# Sequence changes at the interface between a minibinder and a DsrE family protein

The target is a DsrE family protein with the sequence: MKVAYIFATQRHNISYVLARMILPQLEEKRHGVEVVGMFFFEDNNYVLVDGDVIGERLRKVAEEQNILLMGCDQCCYEREIADRLMTGVPIGCFPDLYGALAGNMPDQVITL

The starting design is an 80-residue helical minibinder: SRRANLRKVVNFVLAVFRQIAPEKDEAGFRAFKADPEIMQLIRNYAARYEEPDDAREFMERLQNMSLEELEELAEDLAAQ

In silico complex, binder last:
């Protein structure tokens, strides 16, 4: 089963759900599904800024397991971080997300 | 800036390559660049984030670029 995560609501889900649940499970290969992508709205995009401690863990897992990481372009521009995301992590909007996931579309999308 | 805009496009190409290409080497990169649907996706992205002349120049540059050269460019663009 292929899953994509959208981090849309509270930034606390980054430090709690992503950092304490999803990431350790992916790192230990016990998450139980294939994660194909993660897309970030609002303040959740700060995790993608180069140098972020949780972001660095996420980047390593994403490279190893072929997980697309993409930040919402409007959200990143508003926060003045569009130019500071980790290498290999693009900004974009829905067409970019759909295009980048083409041929590997998730079976489920979970919004957090 | 032109450098920041180029970096956005380079990051997108790397991300799409990692997502789509079954082989992550130079042969896989050549096959990736030979796919017209992928190249159109990248061209559309470049057109949104770069000025027209820069986007055109990038697409021409990309066709002549090895994977190693693309990765070196990404590192250079990440450096302050």
């Amino acid at each position: 089963m292929k899953v994509a995560y959208i981090f849309a609501t509270q930034r606390h889900n980054i430090s709690y759900v992503l950092a304490r649940m999803i990431l350790p499970q992916l790192e230990e290969k016990r998450h139980g599904v294939e994660v194909v992508g993660m897309f970030f709205f609002e303040d959740n995009n700060y995790v993608l800024v180069d140098g972020d401690v949780i972001g660095e863990r996420l980047r390593k897992v994403a490279e190893e397991q072929n997980i697309l990481l993409m930040g919402c372009d409007q959200c990143c521009y508003e926060r003045e971080i569009a130019d500071r995301l980790m290498t290999g992590v693009p900004i974009g909007c829905f067409p970019d997300l759909y295009g980048a996931l083409a041929g590997n579309m998730p079976d489920q999308v979970i919004t957090l | 800036s032109r450098r920041a805009n180029l970096r956005k496009v380079v990051n997108f190409v790397l991300a799409v390559f990692r997502q789509i290409a079954p082989e992550k080497d130079e042969a896989g990169f050549r096959a990736f660049k030979a796919d017209p649907e992928i190249m159109q996706l990248i061209r559309n992205y470049a057109a949104r984030y770069e000025e027209p002349d820069d986007a055109r120049e990038f697409m021409e540059r990309l066709q002549n670029m090895s994977l190693e050269e693309l990765e070196e460019l990404a590192e250079d663009l990440a450096a302050q």

The site combines a nonpolar patch around target M70, P90 and I91 with exposed loop backbone and the acidic residues D73, D83 and D96. Helix 1 of the binder supplies most of the contacts, while helix 3 meets the target near D73, D96 and G99.

All structures and mutational effects described here are computed predictions, not measurements. Each variant is built on and compared with the reference, the best design up to that point.

## 1. F12R and Y49R

Binder F12 rests on target M70 and P90, while binder Y49 hydrogen-bonds to target D73 and lies against Y77 and I91. In silico, replacing both with arginine should sharply lower affinity. No reliable bound arrangement emerges, so the new contacts are unknown. Burying a charge in the nonpolar patch is a plausible cause, but this variant cannot separate the mutations. The starting design remains the reference.

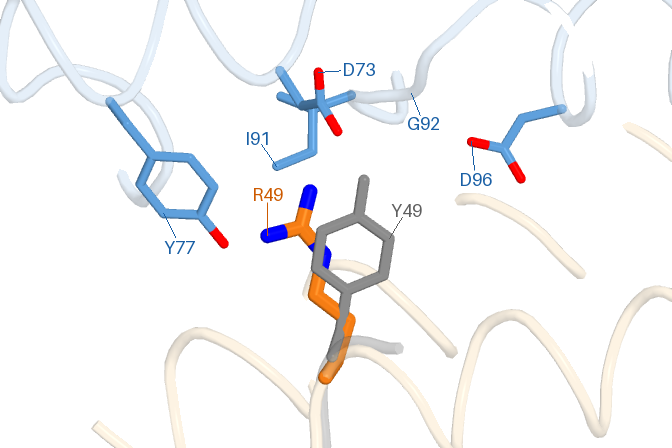
Y49R, superimposed on the earlier design's pose, near target D73, Y77 and D96, with the old side chain gray, the new one orange and target residues blue. Throughout, dashed lines are the polar contacts of just the one model drawn; the text follows the consensus of the predictions, so the two can differ.

## 2. Q19M and R30E

Binder Q19 hydrogen-bonds to the backbone of target V36, whereas R30, on helix 2, has no lasting contact with the target. With both mutations, predicted affinity is higher than that of the reference. M19 meets target A100 and L101, E30 stays out of contact, and binder Y49 gains a hydrogen bond to target D96. Added nonpolar contact or altered charge may contribute, but neither mutation can be credited alone. Both are carried forward.

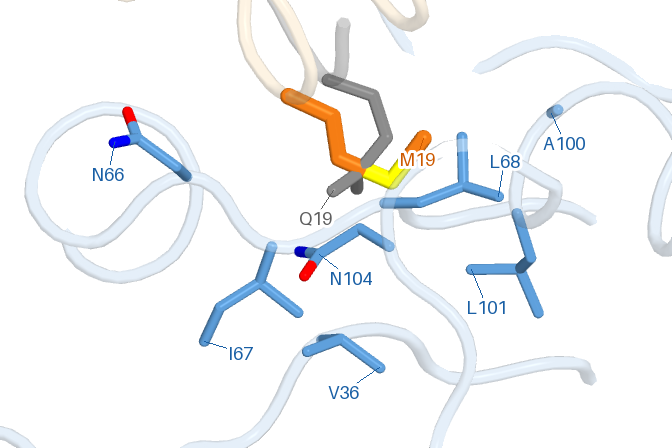
Q19M among target V36, L68, A100 and L101.

## 3. F12Y

This mutation adds a hydroxyl to binder F12, which now touches target M70, P90 and A100. Carrying F12Y, the modelled complex appears about as stable as the reference. Tyrosine preserves those contacts and hydrogen-bonds to the backbone of target D96, while binder Y49 loses its own bond to that residue. The exchange may cancel out, and F12 is retained.

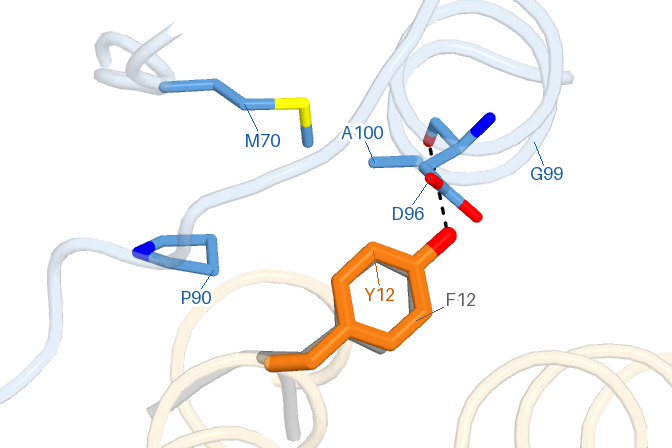
F12Y beside target M70, P90, D96 and A100.

## 4. I20K

Binder I20, on helix 1, only grazes target A100. With lysine in its place, predicted affinity increases greatly. K20 lies against target A100 and hydrogen-bonds to the backbone of G99, A100 and A102. These residues sit where a target helix ends, and such ends typically expose carbonyl oxygens that suit a positively charged donor. Isoleucine cannot make these bonds, which probably explains the gain. This variant becomes the reference.

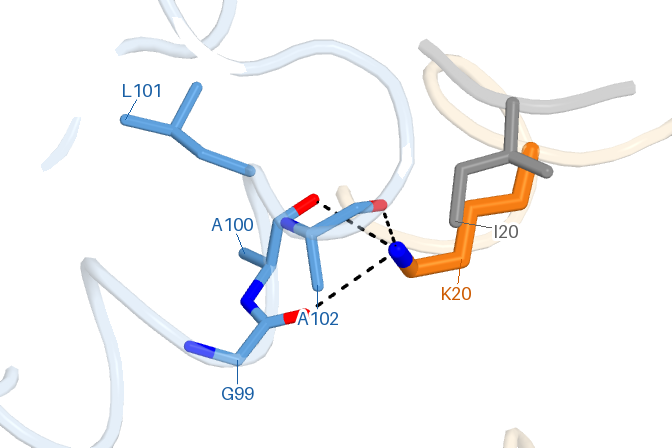
I20K near target G99, A100, L101 and A102.

## 5. Y49R

Binder Y49, which hydrogen-bonds to target D73 and touches I91, now changes to arginine on its own. The variant's predicted grip is essentially no tighter or looser than before. R49 forms salt bridges with target D73 and D96 and a hydrogen bond to Y77, but gives up I91. Charge pairing seems to compensate for the lost ring. This tolerance points to F12R as the main liability in variant 1, although the background differs. Y49 stays.

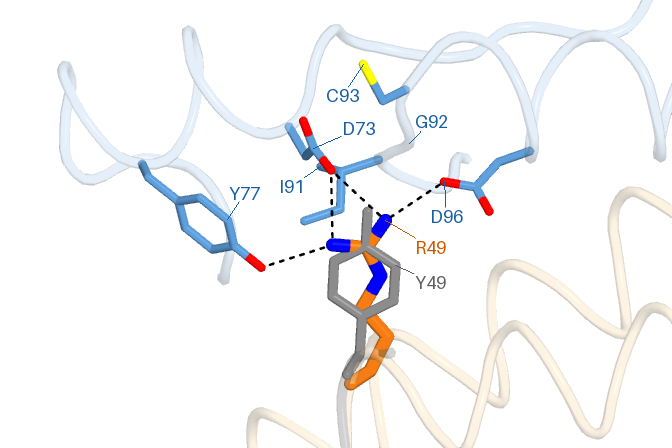
Y49R with target D73, Y77, I91 and D96.

## 6. M19Q

In the current reference, binder M19 lies along target N66, I67 and L68. In silico, restoring glutamine should not appreciably alter affinity. Q19 still touches target L68 and hydrogen-bonds to N104 and the backbone of V36 and N66. The position apparently accepts polar or nonpolar contacts, so methionine is not essential once K20 is present. The reference keeps M19.

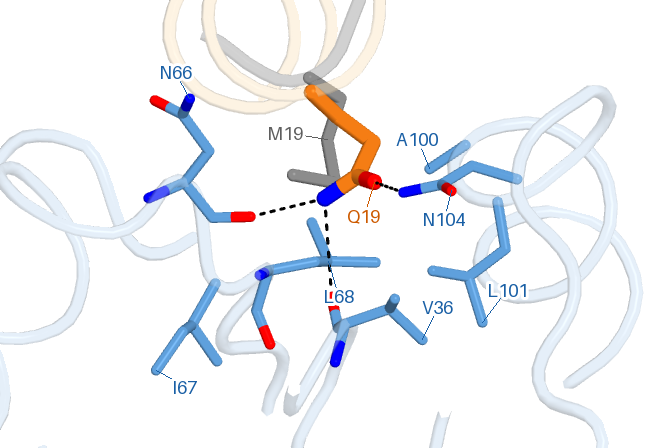
M19Q amid target V36, N66, L68 and N104.

## 7. K8I

Binder K8 forms a salt bridge with target D83 and leans on Y77 and I91. Compared with the reference, the K8I variant has a higher predicted affinity. I8 nestles against target A82, D83 and I91, and binder N11 gains a hydrogen bond to the backbone of target V89. A compact nonpolar side chain may be worth more here than a salt bridge that competes with water. K8I joins the reference.

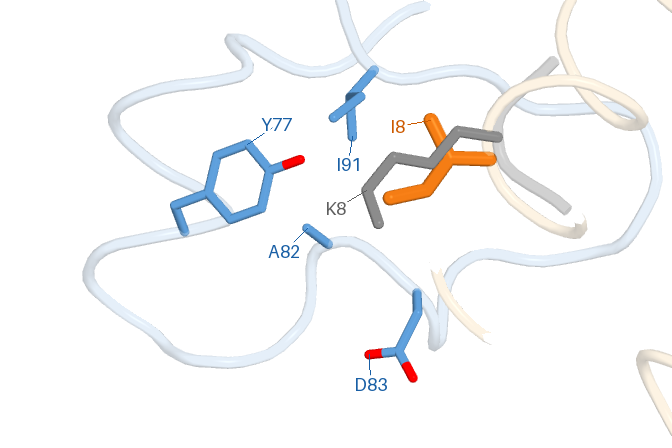
K8I beside target Y77, A82, D83 and I91.

## 8. N11L

Binder N11 fits against the target loop from T87 to V89, hydrogen-bonding to the backbone of G88 and V89. Carrying N11L, the modelled complex appears far less stable than the reference. L11 touches only target T87, and binder I8 and L14 also lose contacts. Leucine is close to asparagine in size but lacks its amide, so the lost backbone bonds probably account for the decline. The mutation is discarded.

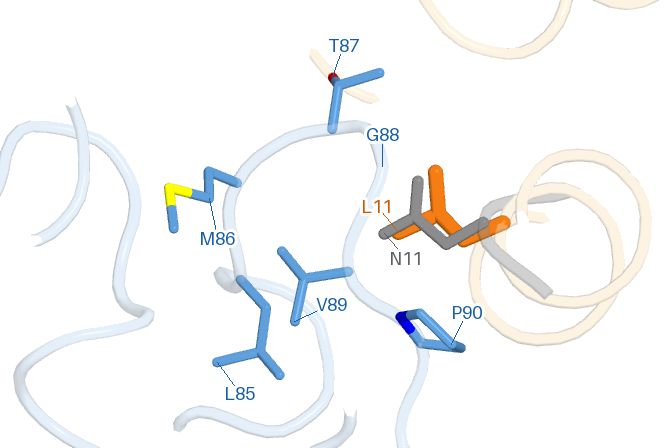
N11L at the target loop containing T87, G88 and V89.

## 9. R7A and L41E

Binder R7 hydrogen-bonds to the backbone of target D83 and L85, and binder L41, on helix 3, contacts target G99. The double variant's predicted affinity decreases. A7 makes no persistent contact. E41 remains against target G99 and bonds to the backbone of A100, while binder K20 loses its bond there. Either the missing arginine or an acid near the K20 site could be responsible, and neither mutation is kept.

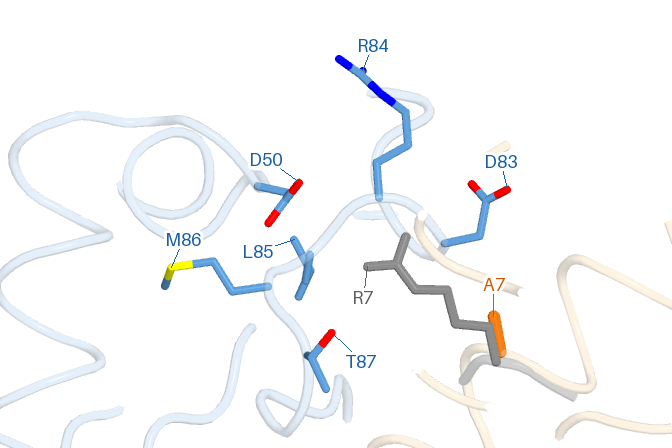
R7A near target D83, R84 and L85.

## 10. A74S

Binder A74, on helix 5, makes only glancing contact with target T87. With serine there, the computed grip on the target is about as tight as before. S74 is equally peripheral, which probably leaves its hydroxyl little to contribute. The reference is unchanged.

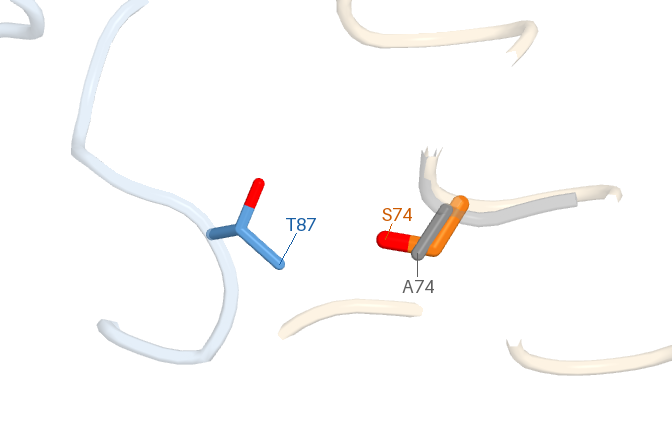
A74S and target T87.

## 11. Y49K

Binder Y49 hydrogen-bonds to target D73 and sits against D73, Y77 and I91. In silico, Y49K should leave affinity roughly unaltered. K49 forms a salt bridge with target D73 and still touches I91. As with arginine, a long basic side chain seems an even trade for tyrosine beside this acidic surface. Y49 is retained.

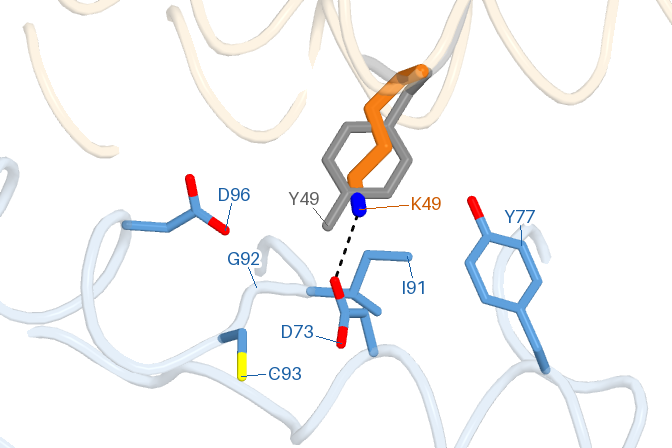
Y49K among target D73, Y77, I91 and D96.

## 12. R7K and K20P

Both binder residues hydrogen-bond to target backbone, R7 at D83 and L85, and K20 at G99, A100 and A102. With the two mutations, predicted affinity is far lower than that of the reference. The binder cannot be placed with confidence, so no contacts explain the result. Proline is a chemical suspect because it donates no hydrogen bonds and disrupts helices, but its effect is not isolated here. The reference stands.

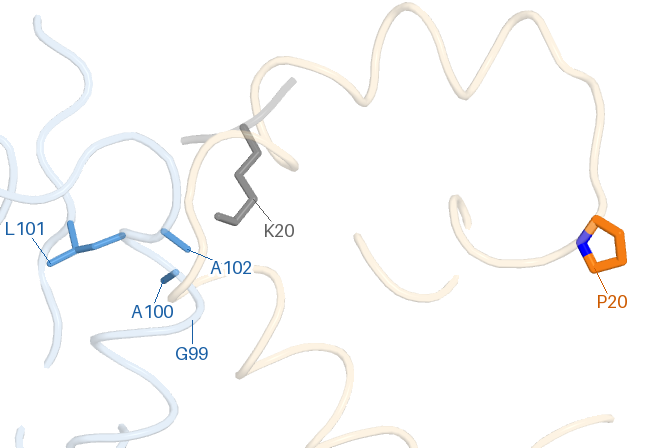
K20P, overlaid on the earlier design's pose, with target G99, A100, L101 and A102.

## 13. M19Q

Glutamine returns to binder position 19, this time in a reference that contains I8 and whose M19 contacts only target L68. The modelled complex appears about as stable as the reference. Q19 maintains that contact and adds a hydrogen bond to the backbone of target N66, which may merely repay the cost of removing water from the amide. M19 stays.

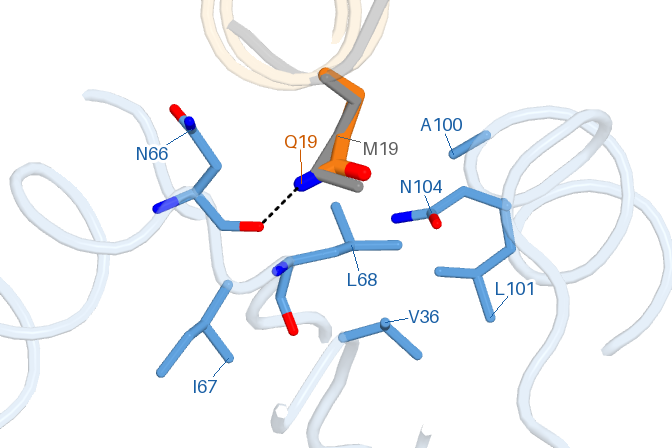
M19Q beside target N66, I67 and L68.

## 14. R7K and K20R

Binder R7, bonded to the backbone of target D83 and L85, swaps identities with binder K20, bonded to that of target G99, A100 and A102. Predicted affinity is maintained. K7 keeps the bond to D83, while R20 keeps the bond to G99 and touches A100. Both sites seem to accept either long, positive donor, even with fewer bonds, which argues against R7K as the main cause in variant 12. Neither mutation is adopted.

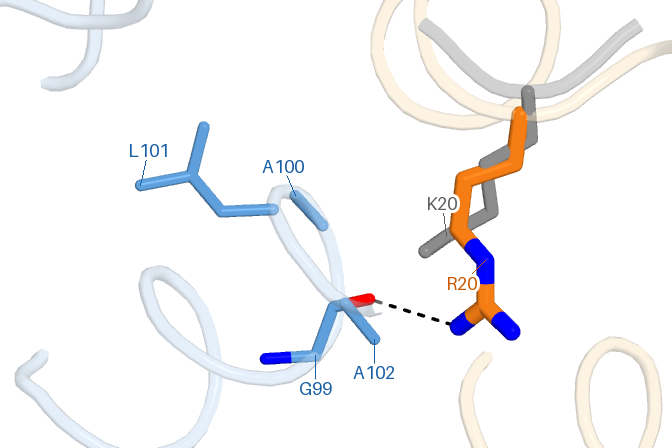
K20R alongside target G99, A100 and A102.

## 15. N11R

Arginine replaces binder N11, whose amide engages the backbone of target G88 and V89. The variant's predicted grip is looser than before. R11 instead contacts target L85 and bonds to its backbone, while binder R7 loses its bond there and binder L14 parts from target G88. Arginine is probably too long to reproduce the fit of asparagine, so hydrogen-bonding ability alone seems insufficient. N11 is kept.

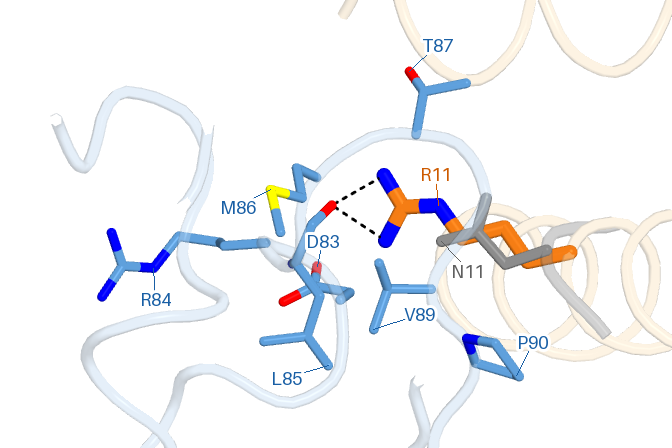
N11R near target L85, T87 and V89.

## 16. K20P

Here the only mutation is at binder K20, which bonds to the backbone of target G99, A100 and A102. In silico, K20P should greatly lower affinity. P20 has no sustained contact with the target, and binder I8 and F12 also lose contacts. The loss of backbone bonds is probably compounded by a disturbance of helix 1. K20P alone could therefore account for variant 12, and it is not kept.

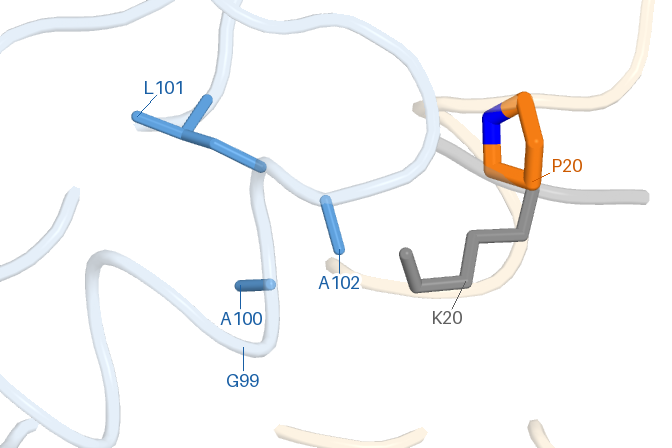
K20P with target G99, A100, L101 and A102.

## The resulting design and the preferences of the site

The best design overall is variant 7, which carries K8I, Q19M, I20K and R30E. It is predicted to bind far more strongly than the starting design, and its interface is modelled with confidence.

Its sequence is: SRRANLRIVVNFVLAVFRMKAPEKDEAGFEAFKADPEIMQLIRNYAARYEEPDDAREFMERLQNMSLEELEELAEDLAAQ

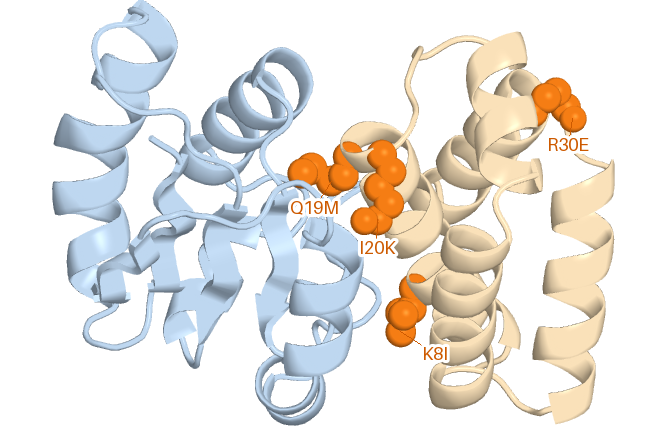
The whole final complex, with the target pale blue, the binder pale orange and side chains that differ from the start as orange spheres.

The predictions favor a binder whose first helix satisfies the target's exposed backbone. At binder position 20, this means lysine, or apparently arginine, reaching the helix end at target G99 to A102. At position 11, asparagine suits the target loop at G88 and V89 better than leucine or arginine. A long basic residue at position 7 also seems useful near target D83, although the evidence comes only from paired mutations.

Among these polar anchors, the predictions favor nonpolar contact: isoleucine at binder position 8 against target A82 and I91, and phenylalanine or tyrosine at position 12 over target M70 and P90. Binder position 19 accepts methionine or glutamine, and position 49 accepts tyrosine, arginine or lysine beside target D73. Binder R18, Y45 and R48 add polar contacts, but their importance is untested.

The changes to avoid are proline at position 20 and leucine or arginine at position 11. Less certainly, the predictions also disfavor a charge at position 12, and shortening residue 7 while placing an acid at position 41.